Researcher: The target is an ACT domain-containing protein from Thermoprotei.

Target sequence: MGRDLRGGVKPIETFRIDRSPELEAKNIARELCSKKMVSLLIKVSDQSVLDRVIKALIREGVSIFAADNKEDIVILYLTRRDKKGCSELVSSL

Starting nanobody, numbered sequentially along the chain: QVQLVESGGALVQPGGSLRLSCAASGFTGRYSYVRWYRQAPGKEREWVAGMVVIIGSASYEDSVKGRFTISRDDARNTVYLQMNSLKPEDTAVYYCNVNRGGEYWGQGTQVTVSS

Predicted complex (target, then binder):
């Protein structure tokens, strides 16, 4: 039983913000249709960036269930409970 | 603008305890990530602890883990650093920081651990 999420748990796919928090939140919501959880690594150069990320995740129905931090880095651990917006994968079958 | 004022630093003997305070003013918004740093004479400023406020998650530099605890009083808009089992190597000026897009630091509060 690990004490450090980074040291002893199965790999969780980690995302970063390339262009905008809103676009990344949409991508993460889509990824969580098939994945149980992901992480998002955020370099917090400004308070408004983290606030904007959290708001975007909530708007997309993504839940934050844990976090870690060190210096300028915040890692959010993310899941999606309501997967109704994922039905397009089901309908293709 | 956000202003951060650190307080609570003192001279203490090894093994002693202190509680530092960081009061924020000039901004009514929520702070998403709060950090404590320290700087000893002749050394680089180093990260000590941080808290991701929305989830209440705190993390610590290895040398202070188990001895220091970061907490928040929402009613007073104040962040604390409880420091127990203090050692001479903890002697430093301590700074709190909310990330506002730069290296803005208050004057800090001096902690001295010495017999």
């Amino acid at each position: 039983m690990g004490r450090d999420l980074r040291g002893g748990v199965k790999p969780i796919e980690t995302f970063r913000i390339d262009r905008s928090p809103e676009l990344e939140a949409k991508n993460i919501a889509r990824e969580l249709c098939s994945k149980k959880m992901v992480s998002l690594l955020i370099k917090v150069s400004d308070q408004s960036v983290l606030d904007r990320v959290i708001k975007a995740l909530i708007r997309e129905g993504v839940s934050i269930f844990a976090a870690d931090n060190k210096e300028d880095i915040v890692i959010l651990y993310l899941t999606r409970r309501d997967k109704k917006g994922c039905s397009e994968l089901v309908s293709s079958l | 603008q956000v202003q951060l004022v650190e307080s609570g630093g003192a001279l203490v003997q090894p093994g002693g305890s202190l509680r530092l305070s960081c009061a924020a003013s000039g901004f009514t918004g929520r702070y998403s990530y709060v950090r404590w740093y320290r700087q000893a004479p002749g050394k680089e400023r180093e990260w000590v602890a941080g808290m991701v406020v929305i989830i209440g998650s705190a993390s610590y530099e290895d040398s202070v883990k188990g001895r220091f605890t970061i907490s928040r009083d929402d009613a007073r808009n104040t962040v604390y650093l409880q420091m127990n089992s203090l050692k001479p190597e903890d002697t430093a000026v301590y700074y709190c920081n909310v990330n506002r897009g730069g290296e803005y630091w208050g004057q800090g509060t001096q902690v001295t651990v010495s017999s």

All structures and binding outcomes here come from computer prediction, not from measurement.

Is Y33G in the binder a predicted upgrade?

Modeller: No, a large downgrade. In the parent, Y33 of CDR1 lies against the target's N69 and V74 and hydrogen-bonds to N69 and the backbone of E71. Glycine has neither the ring nor the hydroxyl, and the variant cannot be placed confidently on the target. That suggests the tyrosine is an anchor.

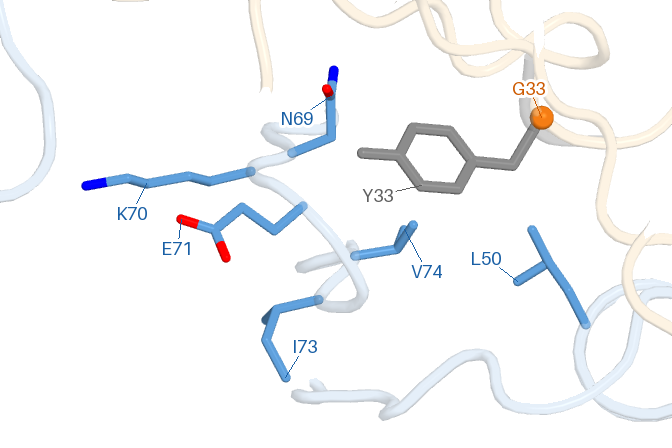
Y33G overlaid on the parent's pose near target N69, E71 and V74, with the old side chain gray, the new one orange and target residues blue. The close-ups each come from a single predicted structure, whose polar contacts are dashed; the description keeps to bonds found in a majority of the models.

Researcher: Would the G50Q variant be expected to bind weaker than the parent, or stronger?

Modeller: Much weaker, most likely. The binder's G50, in CDR2, hydrogen-bonds through its backbone to the target's N69. With glutamine, no reliable binding pose emerges. A backbone that comes this close to the target probably leaves little room for a side chain.

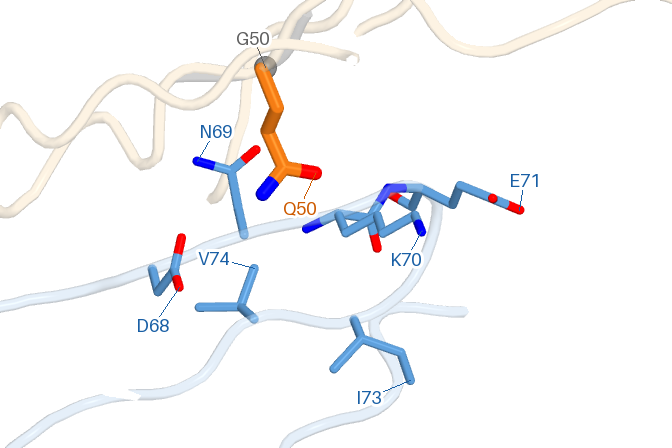
G50Q overlaid on the parent's pose, near target N69, K70 and E71.

Researcher: How do the predictions classify Y33Q with S59H: affinity-enhancing, affinity-reducing or neutral?

Modeller: Strongly affinity-reducing. Both binder positions meet the target's N69: Y33 covers it, while S59 in CDR2 hydrogen-bonds to its side chain and backbone, and to D68. The replacements can form hydrogen bonds too, but have different shapes, and the complex becomes uncertain. This variant can't apportion the loss between them.

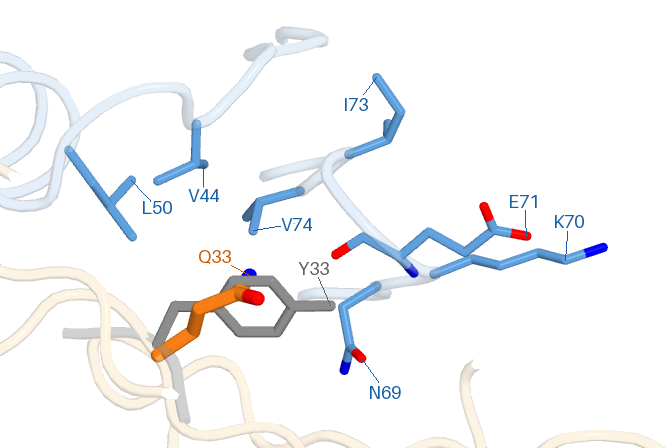
Y33Q overlaid on the parent's pose, near target N69, E71 and V74.

Researcher: Is S59H alone predicted to raise, lower or preserve binding?

Modeller: It lowers predicted binding sharply, so this edit suffices even with Y33 intact. Serine's short side chain sits snugly against the target strand carrying D68 and N69. Histidine yields no dependable pose, perhaps because its ring is too large to make those hydrogen bonds at the same spacing.

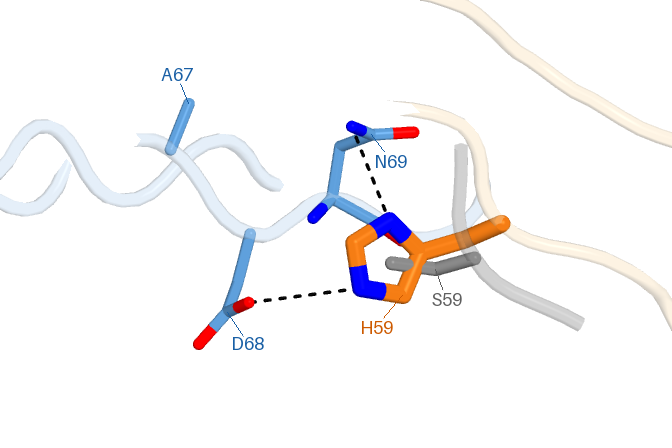
S59H beside target A67, D68 and N69.

Researcher: Does the binder bind better with Y31R, as modelled?

Modeller: No, far worse. Y31 in CDR1 only grazes the target's Q47, yet with arginine there the binder has no convincing placement. So light a contact doesn't explain so large a loss.

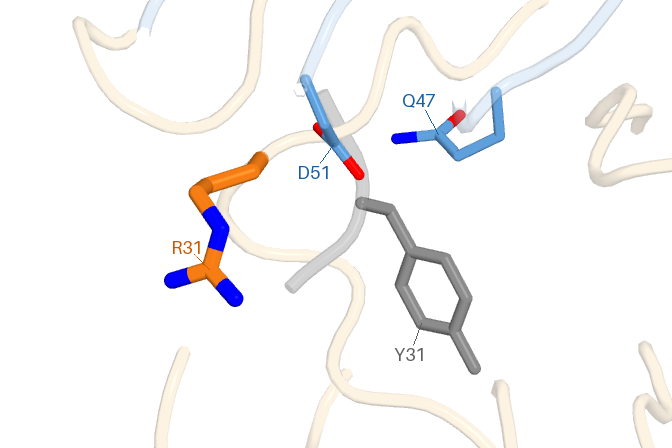
Y31R overlaid on the parent's pose, near target Q47 and D51.

Researcher: Is Y33R with S59F an upgrade?

Modeller: No, it is predicted to be a major downgrade, with no trustworthy pose. Arginine replaces the ring that rests on the target's N69 and V74, and phenylalanine puts bulk where the binder's S59 offers a hydroxyl. Either could disrupt the hold on N69.

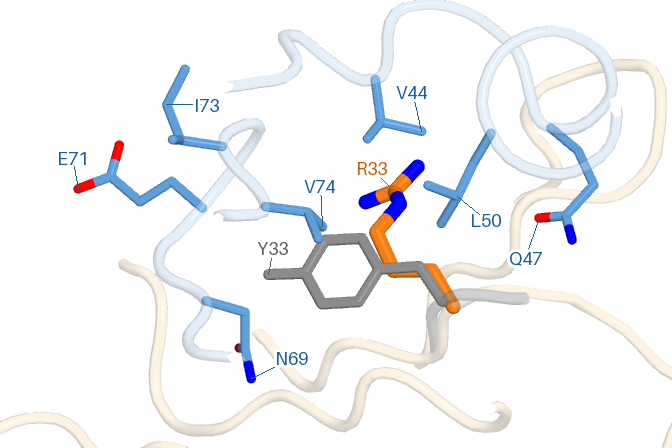
Y33R overlaid on the parent's pose, near target V44, N69, E71 and V74.

Researcher: Would Y31M with R100S bind weaker than the parent, or stronger?

Modeller: Stronger, by prediction, and this variant becomes the parent. The binder's M31 makes no consistent target contact, where tyrosine brushed Q47. In CDR3, R100 just reaches the target's D46, and its replacement S100 just reaches D51. These faint contacts don't account for the gain, and neither edit can be credited separately. Position 31 evidently need not be tyrosine, at least alongside S100.

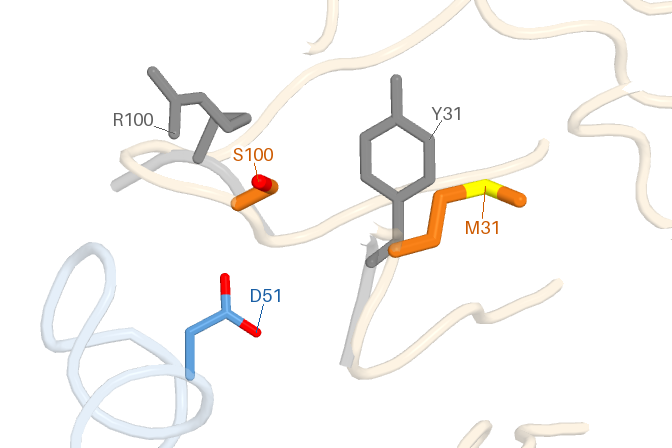
R100S and Y31M near target D51, with the earlier binder overlaid on the variant's pose.

Researcher: How would you classify S32K with G50S for predicted affinity?

Modeller: Affinity-reducing, by a wide margin. The binder's S32, in CDR1, rests on L50 and hydrogen-bonds to D51, both in a target helix. K32 instead lies against Q47 and D51, with a backbone hydrogen bond to Q47, and loses both the L50 contact and the bond to D51. The binder's S50 still hydrogen-bonds to the target's N69, though the glycine's backbone bond is gone. Either shift could be costly, and placing a lysine beside an aspartate doesn't make up for them.

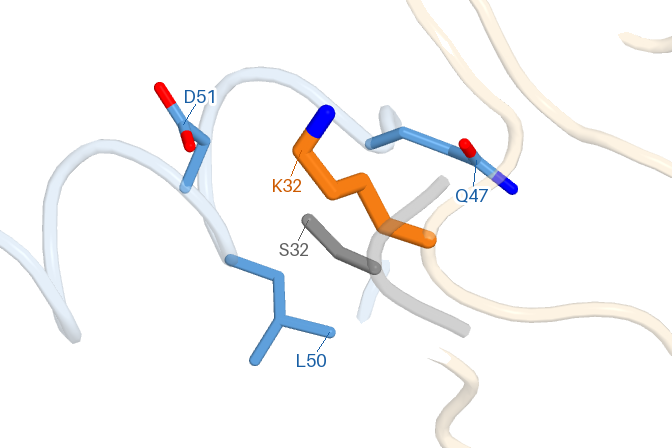
S32K beside target Q47, L50 and D51.

Researcher: Does V52Y raise, lower or preserve predicted binding?

Modeller: It lowers it greatly. V52 in CDR2 nestles among the target's strand residues A67, N69 and V74. With tyrosine, the binder's position is unresolved. I infer that the space suits a compact nonpolar side chain and cannot take an aromatic ring.

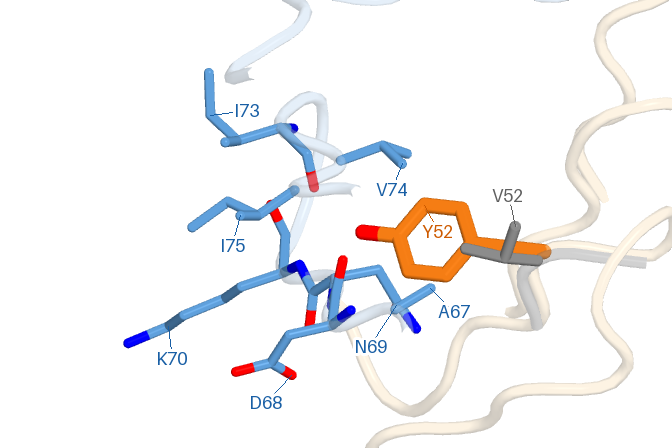
V52Y overlaid on the parent's pose, near target A67, N69 and V74.

Researcher: Is binding expected to be better with G50Y and A58V?

Modeller: No, much worse, and no clear pose remains. Both edits enlarge CDR2 residues near the target's N69, which G50 bonds to and A58 only skims. Given the G50Q result, I suspect the tyrosine, but the valine's effect isn't isolated.

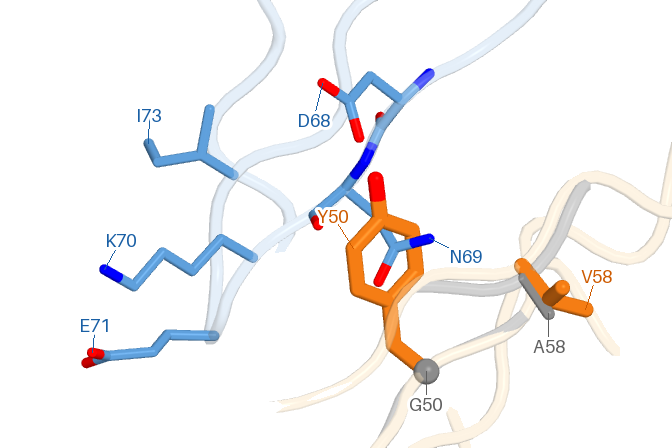
G50Y and A58V overlaid on the parent's pose, near target D68, N69 and K70.

Researcher: Do the predictions make G50S with S59Y an upgrade?

Modeller: No, a steep downgrade. The parent holds the target's N69 with both the G50 backbone and the S59 side chain, and this variant alters both and finds no settled pose. Tyrosine keeps a hydroxyl but carries it much farther out than serine does, which may contribute.

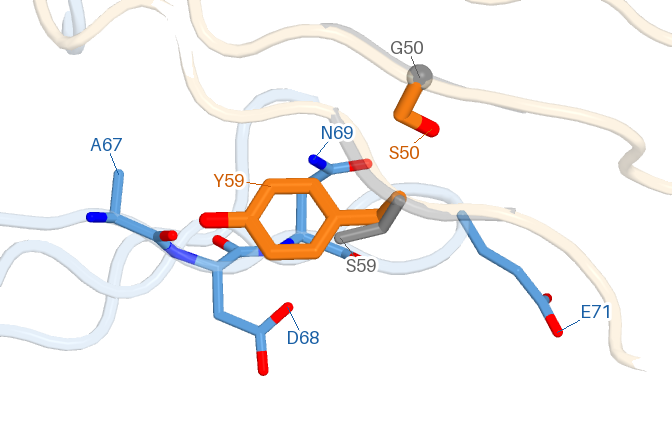
S59Y and G50S overlaid on the parent's pose, near target D68, N69 and E71.

Researcher: Should G50L bind weaker than the parent, or stronger?

Modeller: Far weaker, the model predicts. The close backbone approach to the target's N69 gives way to an uncertain complex. Since nonpolar leucine and polar glutamine each do this alone, size at binder position 50 seems to matter more than polarity.

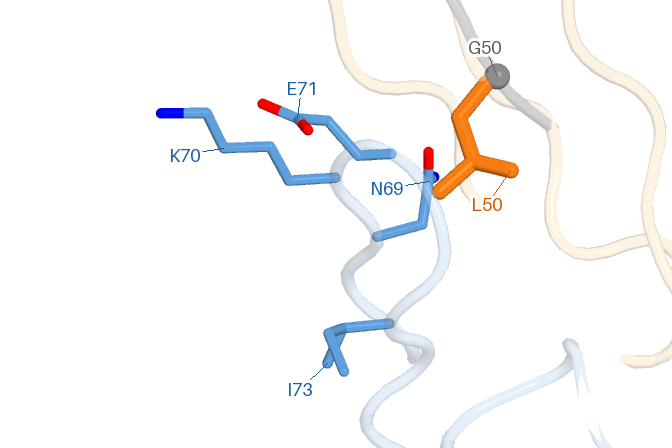
G50L overlaid on the parent's pose, near target N69, K70 and E71.

Researcher: Is S32R with Y33W affinity-enhancing, affinity-reducing or neutral?

Modeller: Heavily affinity-reducing in the predictions, which offer no reliable pose. In this parent, Y33 lies against the target's V44 as well as N69 and V74, and still hydrogen-bonds to N69 and the E71 backbone. Tryptophan is aromatic but wider and lacks the hydroxyl, while arginine is far longer than the serine beside the target's L50 and D51. Either could spoil the fit.

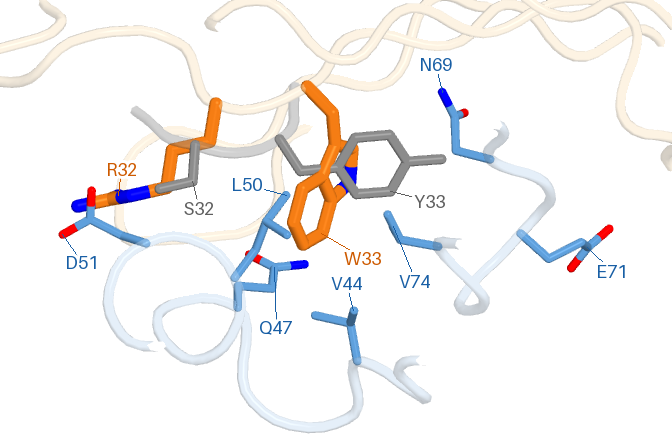
Y33W and S32R near target V44, L50, D51, N69 and V74.

Researcher: Do S57R and S59K together raise, lower or preserve binding?

Modeller: They lower predicted binding drastically. These CDR2 serines line a target strand, S57 hydrogen-bonding to the A67 backbone and S59 to D68 and N69. Positive charges might seem to suit the acidic D68, but the variant isn't placed with any confidence. Long side chains probably can't reproduce such short-range bonds, though the two edits can't be separated here.

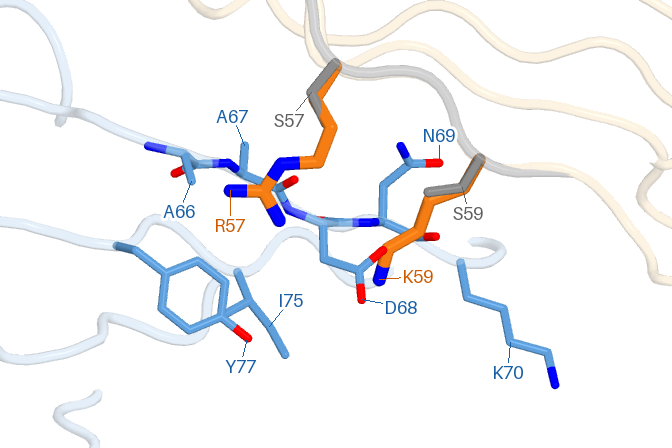
S59K and S57R overlaid on the parent's pose, near target A67, D68 and N69.

Researcher: Does the model have the binder binding better with S32I?

Modeller: No, far worse, without a dependable pose. Isoleucine could in principle pack against the target's L50, but it adds branched bulk and cannot make serine's hydrogen bond to D51. With this edit made alone, the likely lesson is that binder position 32 needs to be small and polar.

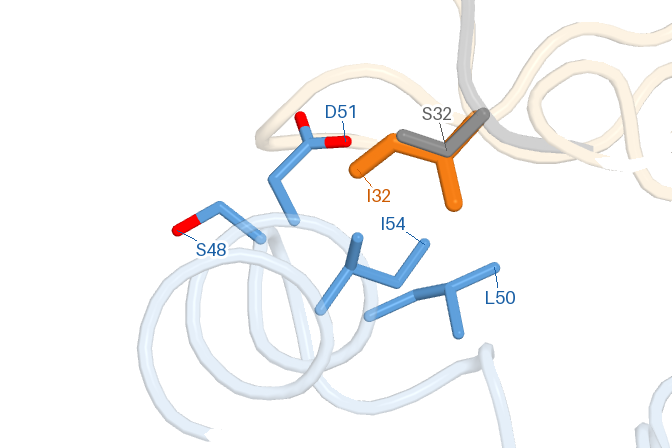
S32I overlaid on the parent's pose, near target L50, D51 and I54.

Researcher: Is R30Y with V52W an upgrade?

Modeller: No, a large predicted downgrade that leaves the pose in doubt. R30 in CDR1 has only a glancing contact with the target's D51, whereas V52 fits among A67, N69 and V74. Crowding by tryptophan would agree with V52Y, but R30Y may contribute too.

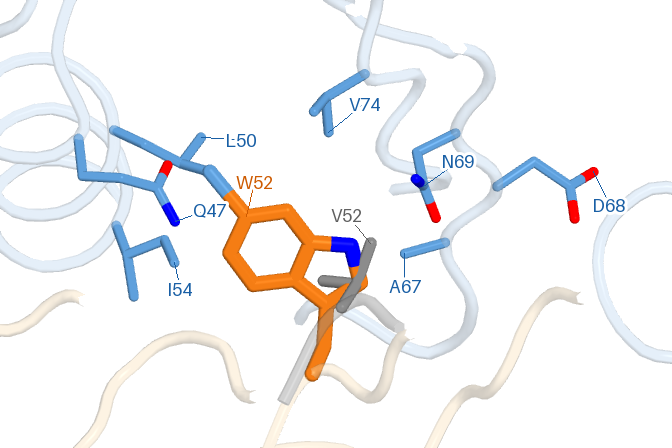
V52W near target L50, A67, N69 and V74.

Researcher: Would A58P with E103Q be expected to bind weaker than the parent, or stronger?

Modeller: Stronger, most likely, and both edits pass into the new parent. The binder's P58 skims the target's N69 just as alanine did. In CDR3, E103 has no lasting target contact, while Q103 lightly touches V44. Proline may stiffen CDR2, and glutamine removes a negative charge near a site with several acidic residues. Those are guesses, since the contacts hardly change and neither edit appears alone.

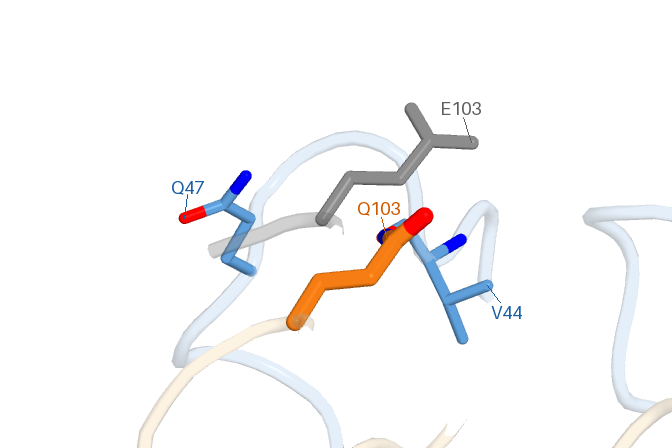
E103Q near target V44 and Q47.

Researcher: Which class does S57L fall into: affinity-enhancing, affinity-reducing or neutral?

Modeller: Affinity-reducing, as computed. In this parent the binder's S57 is only in light contact with the target's A67 and N69, and leucine is much the same, so the contacts don't explain the drop. Leucine does rule out the side-chain hydrogen bond to the A67 backbone that serine makes in earlier parents.

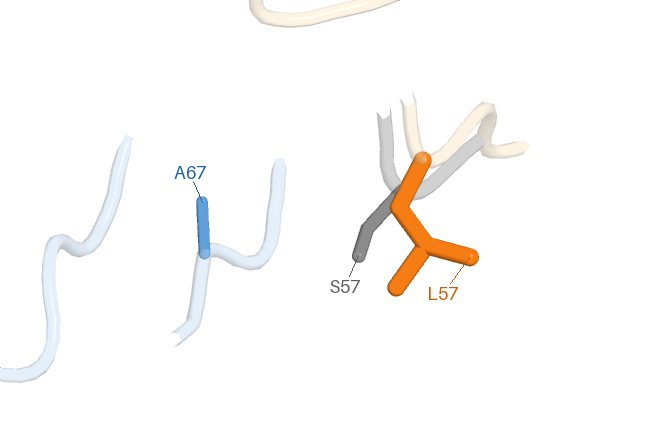
S57L beside target A67.

Researcher: Does G101Y raise, lower or preserve predicted binding?

Modeller: It raises it, and the edit is kept. G101 in CDR3 makes a backbone hydrogen bond to the target's D51. Tyrosine retains that bond and adds packing against S48 and D51, at the start of the helix. This glycine apparently has room beside it, so a ring can add contact without displacing the backbone.

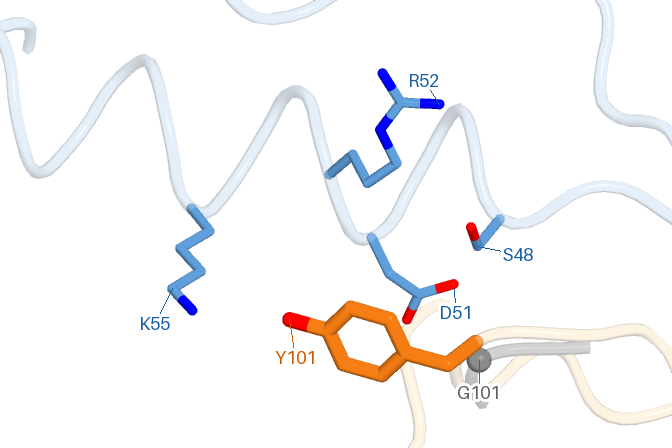
G101Y near target S48, D51, R52 and K55.

Researcher: Which design is best overall?

Modeller: That last variant, which carries Y31M, A58P, R100S, G101Y and E103Q. It is predicted to bind far better than the starting nanobody, with a confidently modelled interface.

Final sequence: QVQLVESGGALVQPGGSLRLSCAASGFTGRMSYVRWYRQAPGKEREWVAGMVVIIGSPSYEDSVKGRFTISRDDARNTVYLQMNSLKPEDTAVYYCNVNSYGQYWGQGTQVTVSS

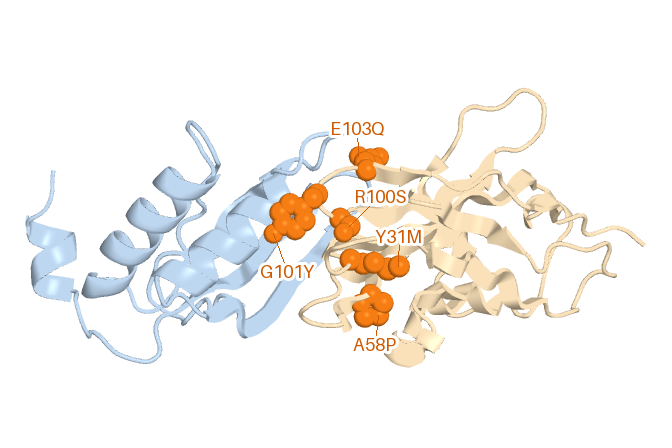
The whole final complex, with the target pale blue, the binder pale orange and side chains that differ from the start as orange spheres.

Researcher: What does this target want from a binder?

Modeller: The predictions favor a close fit around the target's N69. On the binder, that means tyrosine at 33 for packing and hydrogen bonds, glycine at 50 for a close backbone approach, compact nonpolar valine at 52, and small hydroxyl-bearing serines at 57 and 59 along the strand. The binder's R35 bonds to the E71 backbone, W47 rests on K70 and E71, and I55 covers the target strand from I64 to A67, though no variant tests those three.

At the target's helix, they favor serine at binder position 32, against L50 and D51, and tyrosine at 101, which adds packing while keeping its backbone bond to D51.

They disfavor extra bulk at binder positions 32, 50, 52, 57 and 59, replacing Y33, and arginine at 31. Long basic side chains near the target's aspartates bring no predicted benefit in these variants. The predicted gains come from the rim, at positions with little or no side-chain contact to lose, while the tightly fitted centre stays as it is.